# A nanobody against a polyvalent protein metallopeptidase domain

The target is a polyvalent protein metallopeptidase domain-containing protein from Alphaproteobacteria.

Target sequence: MPATPDAQTLQGGVDVIPAAEAVVAATGADIRIFGDMAFYSPAHDFIQIPPQQAYFEPVNWYRTKLHELGHWTGHASRLNRDFSGRWGGEAYAREELVAELCSAFLCAELGVSPTVRHADYLGAWLDILKGDNRAIFQAASMASKAADFIMGRRLPHTEDLARGN

Starting nanobody, numbered sequentially: QVQLVETGGGLVQAGGSLRLSCAASGNTSGISIMGWFRQAPGKQRELVAAIYDSGKTKYADSVKGRFTISRDNTKGSVYLQMNSLKPEDTAVYYCAAQEPNPFRYDYNYWGRGTQVTVSS

Co-folded model of the target and the binder:
Amino acid sequence: MPATPDAQTLQGGVDVIPAAEAVVAATGADIRIFGDMAFYSPAHDFIQIPPQQAYFEPVNWYRTKLHELGHWTGHASRLNRDFSGRWGGEAYAREELVAELCSAFLCAELGVSPTVRHADYLGAWLDILKGDNRAIFQAASMASKAADFIMGRRLPHTEDLARGN
Amino acid sequence: QVQLVETGGGLVQAGGSLRLSCAASGNTSGISIMGWFRQAPGKQRELVAAIYDSGKTKYADSVKGRFTISRDNTKGSVYLQMNSLKPEDTAVYYCAAQEPNPFRYDYNYWGRGTQVTVSS
Repeated sequence: MPATPDAQTLQGGVDVIPAAEAVVAATGADIRIFGDMAFYSPAHDFIQIPPQQAYFEPVNWYRTKLHELGHWTGHASRLNRDFSGRWGGEAYAREELVAELCSAFLCAELGVSPTVRHADYLGAWLDILKGDNRAIFQAASMASKAADFIMGRRLPHTEDLARGN
Repeated sequence: QVQLVETGGGLVQAGGSLRLSCAASGNTSGISIMGWFRQAPGKQRELVAAIYDSGKTKYADSVKGRFTISRDNTKGSVYLQMNSLKPEDTAVYYCAAQEPNPFRYDYNYWGRGTQVTVSS
């Protein structure tokens, strides 16, 4: 029986973006596909992310993974950012802004299609920061450094971190 | 917290129909997407259908034209009308809901699942 489609049709069940997979694999990050929540653990230095099949929008699995990789760059052994912020506080908001901007930069570079979700997410954190221009510019600078680290473009910093002084 | 409870599963012959219901309870005011996933034995979980706050709907290719998702905005319930069922539709069907939370990015609530079995 021919279908009469009145609604949008989903494309496949699993999206693969080879450029993104190659970049993620090259980082060596400990990424665990498990559970119902995505996060980066600064204390244990690992990323948890639900399986892609559990996402309403499969491409958001990549956006989420790149966001958590943004946090991952901030570990003391890498770019050494401040993870001491409480939820809703300025330090927490700053780190979330870094991770989300990092994800947005990487998505643009890797061909992961844009989403209004980046804008909504950034807006919520910017509201908490109350438009503090210095914090916003610092977060953007840190996000750029995080994206460069993930892409392997900052060789002097990467070599220094890998030595573990 | 949000709790999701599925009902309406069961055994049906090929070509038949079933209607699944998902009741959401708890703090449901922030839910922007609801939908159905399914998982057959030995297979990966897959999205079947989704309905957004906007009224936009999405369907897996394998169910397009046979399944219809709808929402009762007054109750916050979501339904999946499944027509022209095939044996390959046999699976546990899970209701899922997503809250657009800028502080808990891409977090889903899951129901316990309801079995749908389509006999040939």

All structures and effects described here are computed by a structural model and remain unverified by experiment.

## CDR3 and the residues around target F56

Step 1. In the binder's CDR3, D106 touches target Y55, while N108 contacts target F56 and hydrogen-bonds to the A54 backbone. What do D106N and N108L do?

Prediction: They are predicted to impair binding, so the starting nanobody remains the parent sequence, the best so far. The Y55 and F56 contacts survive, and the binder's R104 backbone bonds to target R117. Leucine cannot make the side-chain hydrogen bond to A54, a likely cost.

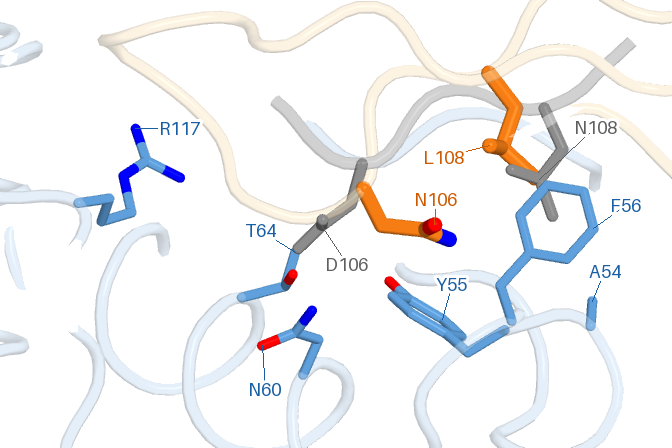
D106N and N108L near target A54, Y55 and F56, with old side chains gray, new ones orange and target residues blue. In every panel, a dashed line is a polar contact in that particular model; the text goes by what most predictions agree on, which may be fewer bonds.

Step 2. Binder Y59, in CDR2, has no lasting contact, and Y105, in CDR3, lies against target R117 and Y121. How do Y59W and Y105F fare?

Prediction: The pair is predicted to be harmless but no better, and is not kept. W59 grazes target Q11. F105 retains both contacts, suggesting that the ring suffices in this pose.

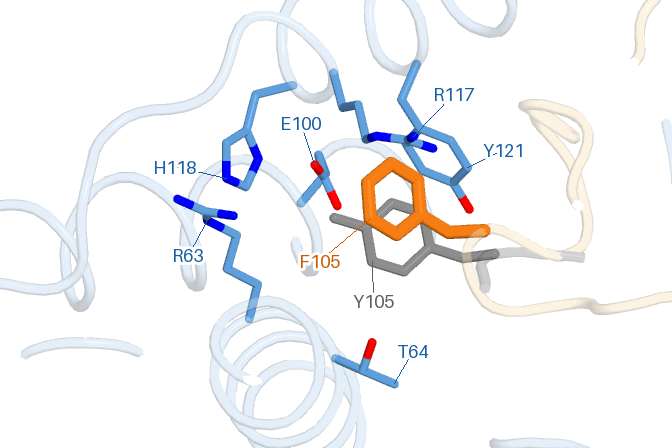
Y105F near target R117 and Y121.

Step 3. A50 in CDR2 meets target F56, and F103 in CDR3 sits among target W87, W125 and I128. What follows from A50Y and F103V?

Prediction: A large predicted loss leaves the parent sequence in place. The variant cannot be positioned reliably, so contacts offer no explanation. Tyrosine may crowd F56, or valine may be too short for its hydrophobic patch.

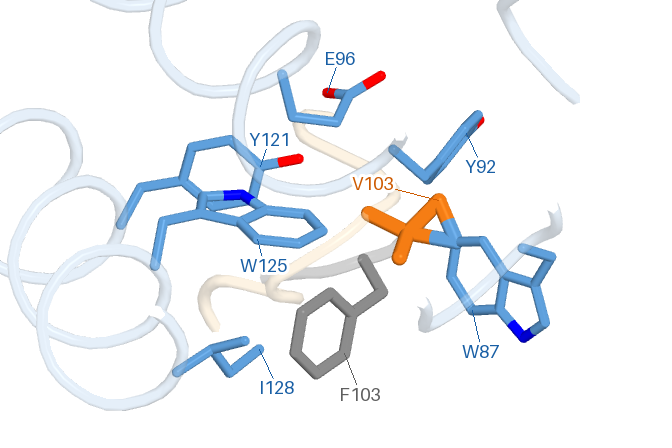
F103V with target W87, W125 and I128.

Step 4. Binder K56, in CDR2, has no regular partner, while A96, at the base of CDR3, touches target F56. What about K56L with A96P?

Prediction: These changes are predicted to be harmful and are dropped. L56 finds no partner either. P96 still meets target F56, but binder Q98 no longer does, perhaps because proline distorts the loop's base.

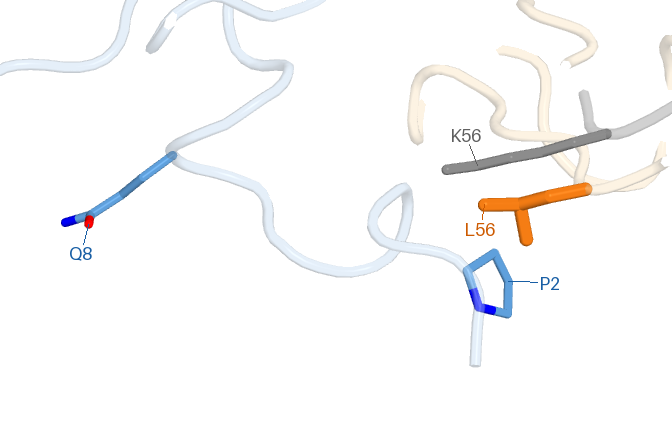
K56L with target P2 and Q8.

Step 5. I33 in CDR1 rests on target F56, which A97 in CDR3 only brushes. How do I33F and A97Y affect binding?

Prediction: The result is a predicted loss, and neither is kept. F33 reaches target F56 and E57, Y97 stays marginal, and binder L47 gains a backbone hydrogen bond with target Q53. These contacts do not explain the loss.

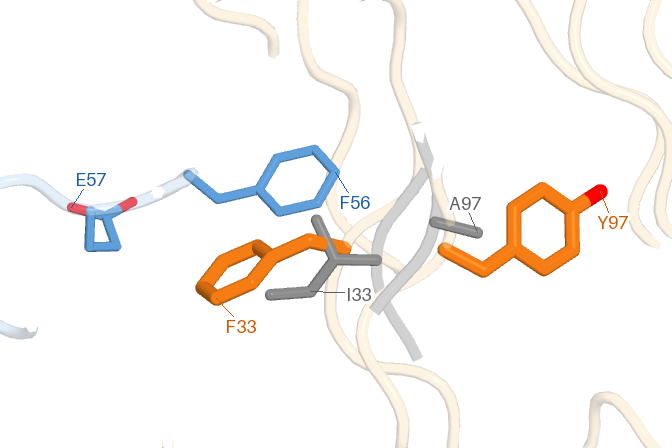
I33F and A97Y beside target F56 and E57.

Step 6. In CDR3, E99 makes no persistent contact and D106 leans on target Y55. What happens with E99A and L106 in place of aspartate, written D106L?

Prediction: The pair is predicted to improve binding and enters the parent sequence. A99 remains unengaged, while L106 meets target N60. Binder P102, R104 and Y105 gain target W87, M37 and H67 respectively, though P102 leaves A124 and F103 leaves W125 and I128. Removing charge may let the loop settle differently, but neither change can be credited alone.

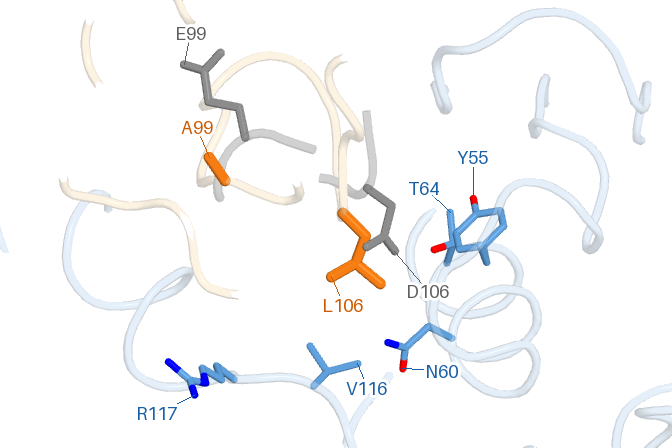
D106L and E99A near target Y55, N60 and R117.

Step 7. Binder I33 and N108 both touch target F56, and N108 bonds to the target's A54 backbone. What is the effect of I33T and N108I?

Prediction: They are predicted to be harmful and are set aside. Both new residues reach F56, and binder F103 gains target Y92, but the A54 bond disappears. As in step 1, that bond appears valuable, although a second change again clouds the inference.

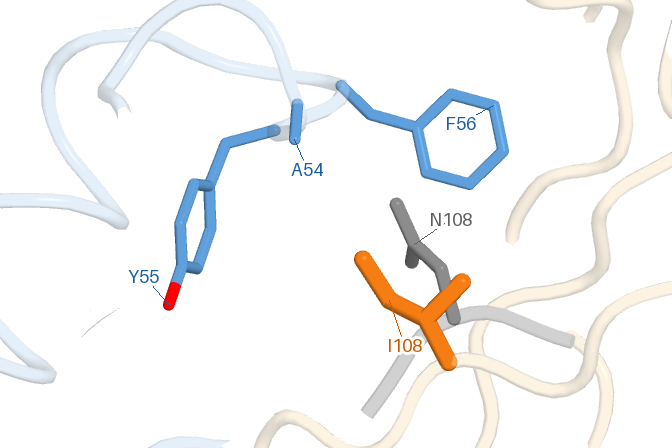
N108I beside target A54, Y55 and F56.

## The contacts with target E57 and M37

Step 8. Y52 in CDR2 rests against target E57 and hydrogen-bonds to it, while Y107 in CDR3 touches target M37. How do Y52R and Y107P fare?

Prediction: They are predicted to impair binding severely and are discarded. R52 forms a salt bridge with E57, but P107 moves to target F56 and the pose shifts, taking binder P102 and F103 off target W87 and R104 off M37. Proline may bend CDR3 away from these partners.

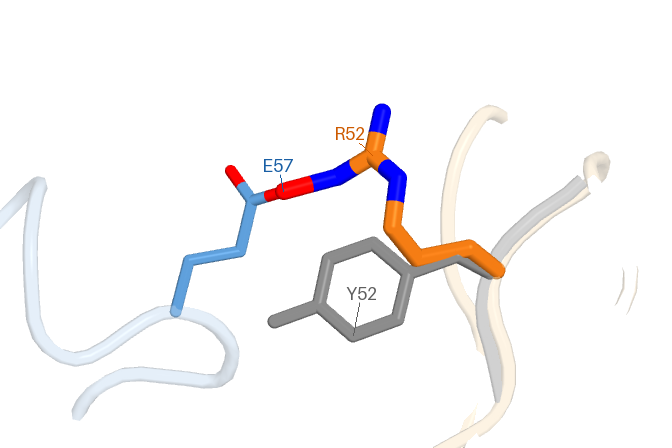
Y52R beside target E57, with the old binder laid onto the new pose.

Step 9. Binder A97 skims target F56, and Y107 lies on target M37. What do A97Y and Y107W do?

Prediction: The predicted loss is large, and the parent sequence stands. No dependable pose emerges to explain it. A97Y also features in the loss at step 5, hinting at limited room, but it is never tested alone.

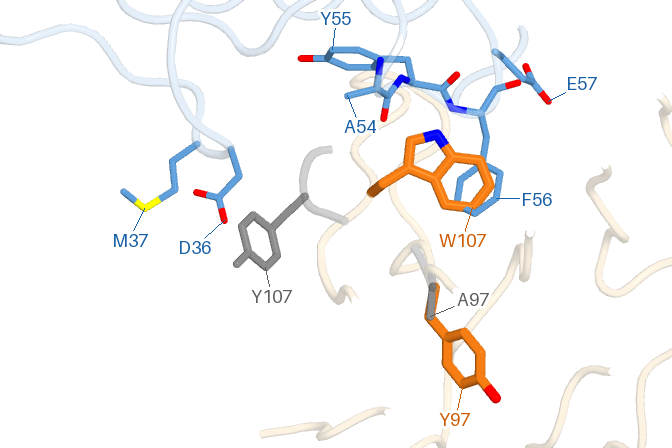
Y107W and A97Y near target M37 and F56, with the variant laid onto the earlier pose.

## CDR3 along target R117 and the helices

Step 10. In CDR3, P100 lacks a stable contact and N101 just reaches target Y121. What comes of P100E and N101E?

Prediction: This is a predicted gain, and both join the parent sequence. Binder E100 lies against target R117 and Y121 and forms a salt bridge with R117, while E101 stays peripheral. The pose shifts: binder P102 trades target W87 for Y121, A124 and I128, R104 leaves target M37, and Y105 loses a hydrogen bond to the target's own E100. Charge pairing plausibly helps, as may freeing the backbone from proline.

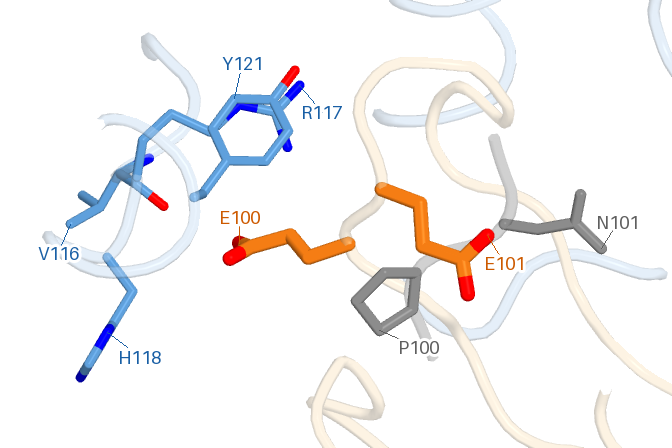
P100E and N101E near target R117 and Y121.

Step 11. Binder E100 pairs with target R117, and P102 nestles among target Y121, A124, W125 and I128. What about E100R with P102E?

Prediction: The changes are predicted to impair binding and are not retained. In a shifted pose, R100 has no lasting partner and E102 only grazes Y121. Repulsion from R117 and a charge facing a hydrophobic patch could each contribute.

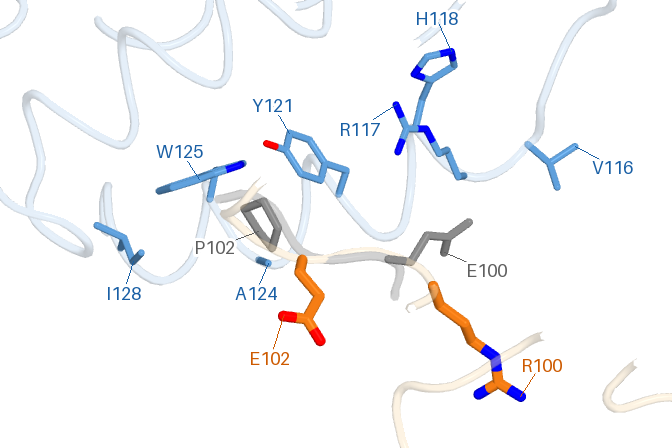
P102E and E100R with target R117, Y121, A124, W125 and I128.

Step 12. Binder E100 contacts target R117 and Y121, while F103 spans target W87, G88, Y92, A93 and I128. How do E100D and F103N compare?

Prediction: They are predicted to be neutral, so the parent sequence is unchanged. D100 keeps the salt bridge but loses Y121, and N103 touches only W87. Binder Y105 gains target Y121 and a hydrogen bond to target E100, which may compensate. An aromatic ring at binder position 103 seems dispensable.

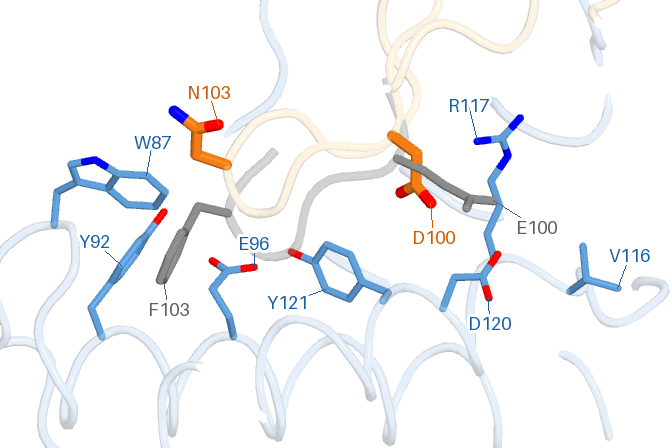
F103N and E100D near target W87, Y92 and R117.

Step 13. Binder Y52 hydrogen-bonds to target E57, and L106 sits against target N60. What follows from Y52Q and L106P?

Prediction: The pair is predicted to be very harmful and is dropped. The pose is too uncertain to supply contacts. Proline may strain CDR3, or glutamine may be a poor substitute for the ring beside E57.

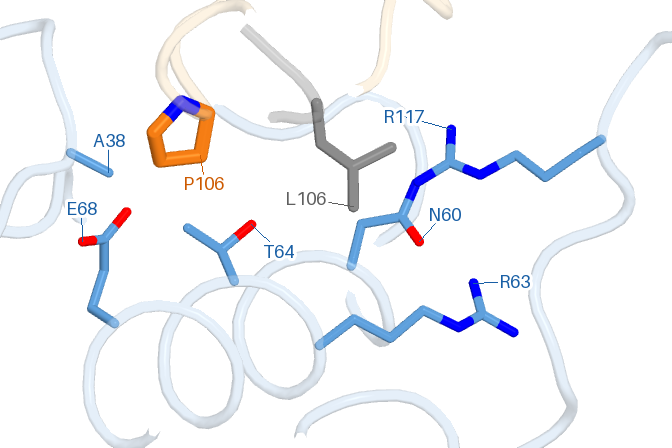
L106P near target N60, R63 and T64, with the variant laid onto the earlier pose.

Step 14. G30 in CDR1 has no consistent contact, and F103 in CDR3 meets target W87, G88, Y92, A93 and I128. What do G30S and F103L do?

Prediction: They are predicted to be helpful and pass into the parent sequence. S30 stays unengaged. L103 exchanges W87 and G88 for target E96, and binder framework residue R45 gains a salt bridge with target D36. Leucine may fit the helical surface better, though a contribution from S30 cannot be excluded.

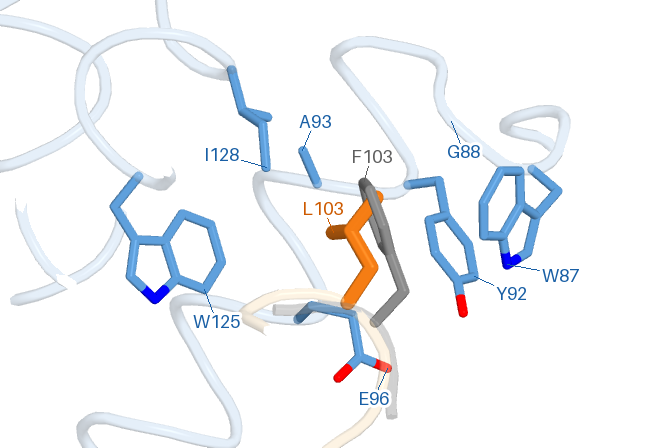
F103L among target W87, Y92, A93, E96 and I128.

Step 15. Binder P102 touches target Y121, A124, W125 and I128. Binder Y105 now lies along target R63, T64, H67 and E100 and hydrogen-bonds to target S103. How do P102V and Y105L fare?

Prediction: A large predicted loss rules them out. V102 keeps proline's partners, whereas L105 gives up R63, T64 and the S103 bond. The salt bridge from binder R45 also goes. Losing tyrosine's reach is a likely cause, though proline's rigidity may matter too.

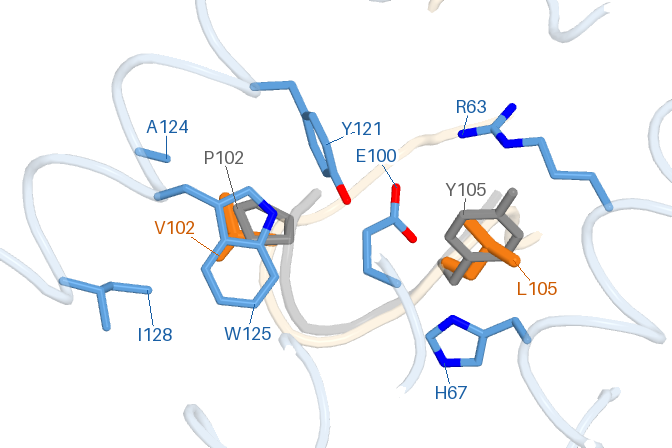
Y105L and P102V with target R63, H67, E100, Y121 and W125.

Step 16. Binder I33 rests on target F56, and the hydroxyl of binder Y105 bonds to target S103. What happens with I33E and Y105F?

Prediction: They are predicted to impair binding greatly and are not kept. E33 still touches F56 but brings negative charge close to target E57. F105 keeps the ring contacts without the hydrogen bond. Y105F is tolerated in step 2, which points toward repulsion at E33, but the pose has since moved and the hydroxyl may now count.

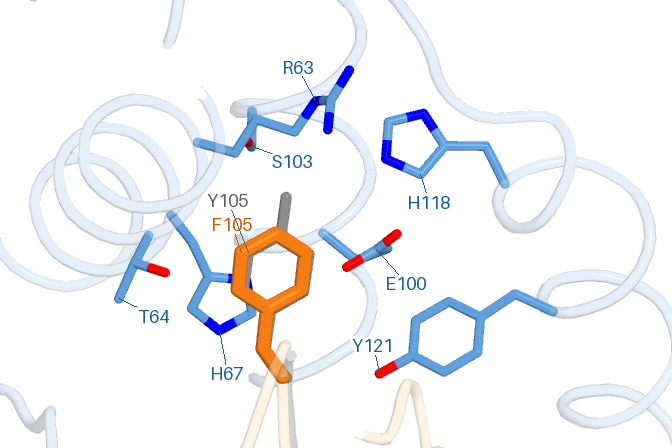
Y105F among target R63, T64, H67, E100 and S103.

## The whole interface

The best design comes from step 14 and carries G30S, E99A, P100E, N101E, F103L and D106L. It shows a large predicted gain over the start, with a confidently modelled interface.

Final sequence: QVQLVETGGGLVQAGGSLRLSCAASGNTSSISIMGWFRQAPGKQRELVAAIYDSGKTKYADSVKGRFTISRDNTKGSVYLQMNSLKPEDTAVYYCAAQAEEPLRYLYNYWGRGTQVTVSS

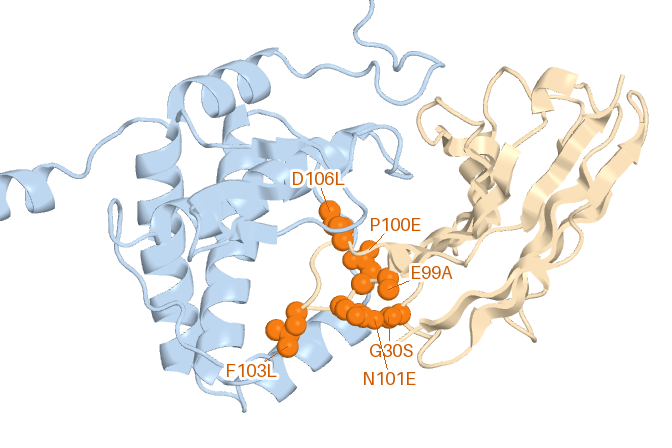
The final complex, with the target pale blue, the binder pale orange and side chains that differ from the start as orange spheres.

The predictions favor a binder that surrounds target F56 with a mostly nonpolar pocket of I33, F37, L47, Q98 and small residues at 50 and 96. At its rim, binder Y52 bonds to target E57, K58 and N108 bond to the target backbone, and R45 pairs with target D36.

In CDR3, they favor an acidic residue at 100 for target R117, proline at 102 against the helix bearing target Y121 and W125, and leucines at 103 and 106 facing target Y92 and N60. Tyrosine at 105 supplies both a ring for target H67 and a hydroxyl for target S103.

Because the changes come in pairs, individual cautions are inferences. The predictions disfavor extra bulk around target F56, like charges beside target E57 or R117, new prolines at binder positions 96, 106 or 107, and removal of the hydrogen bonds that binder Y105 and N108 make in the final pose.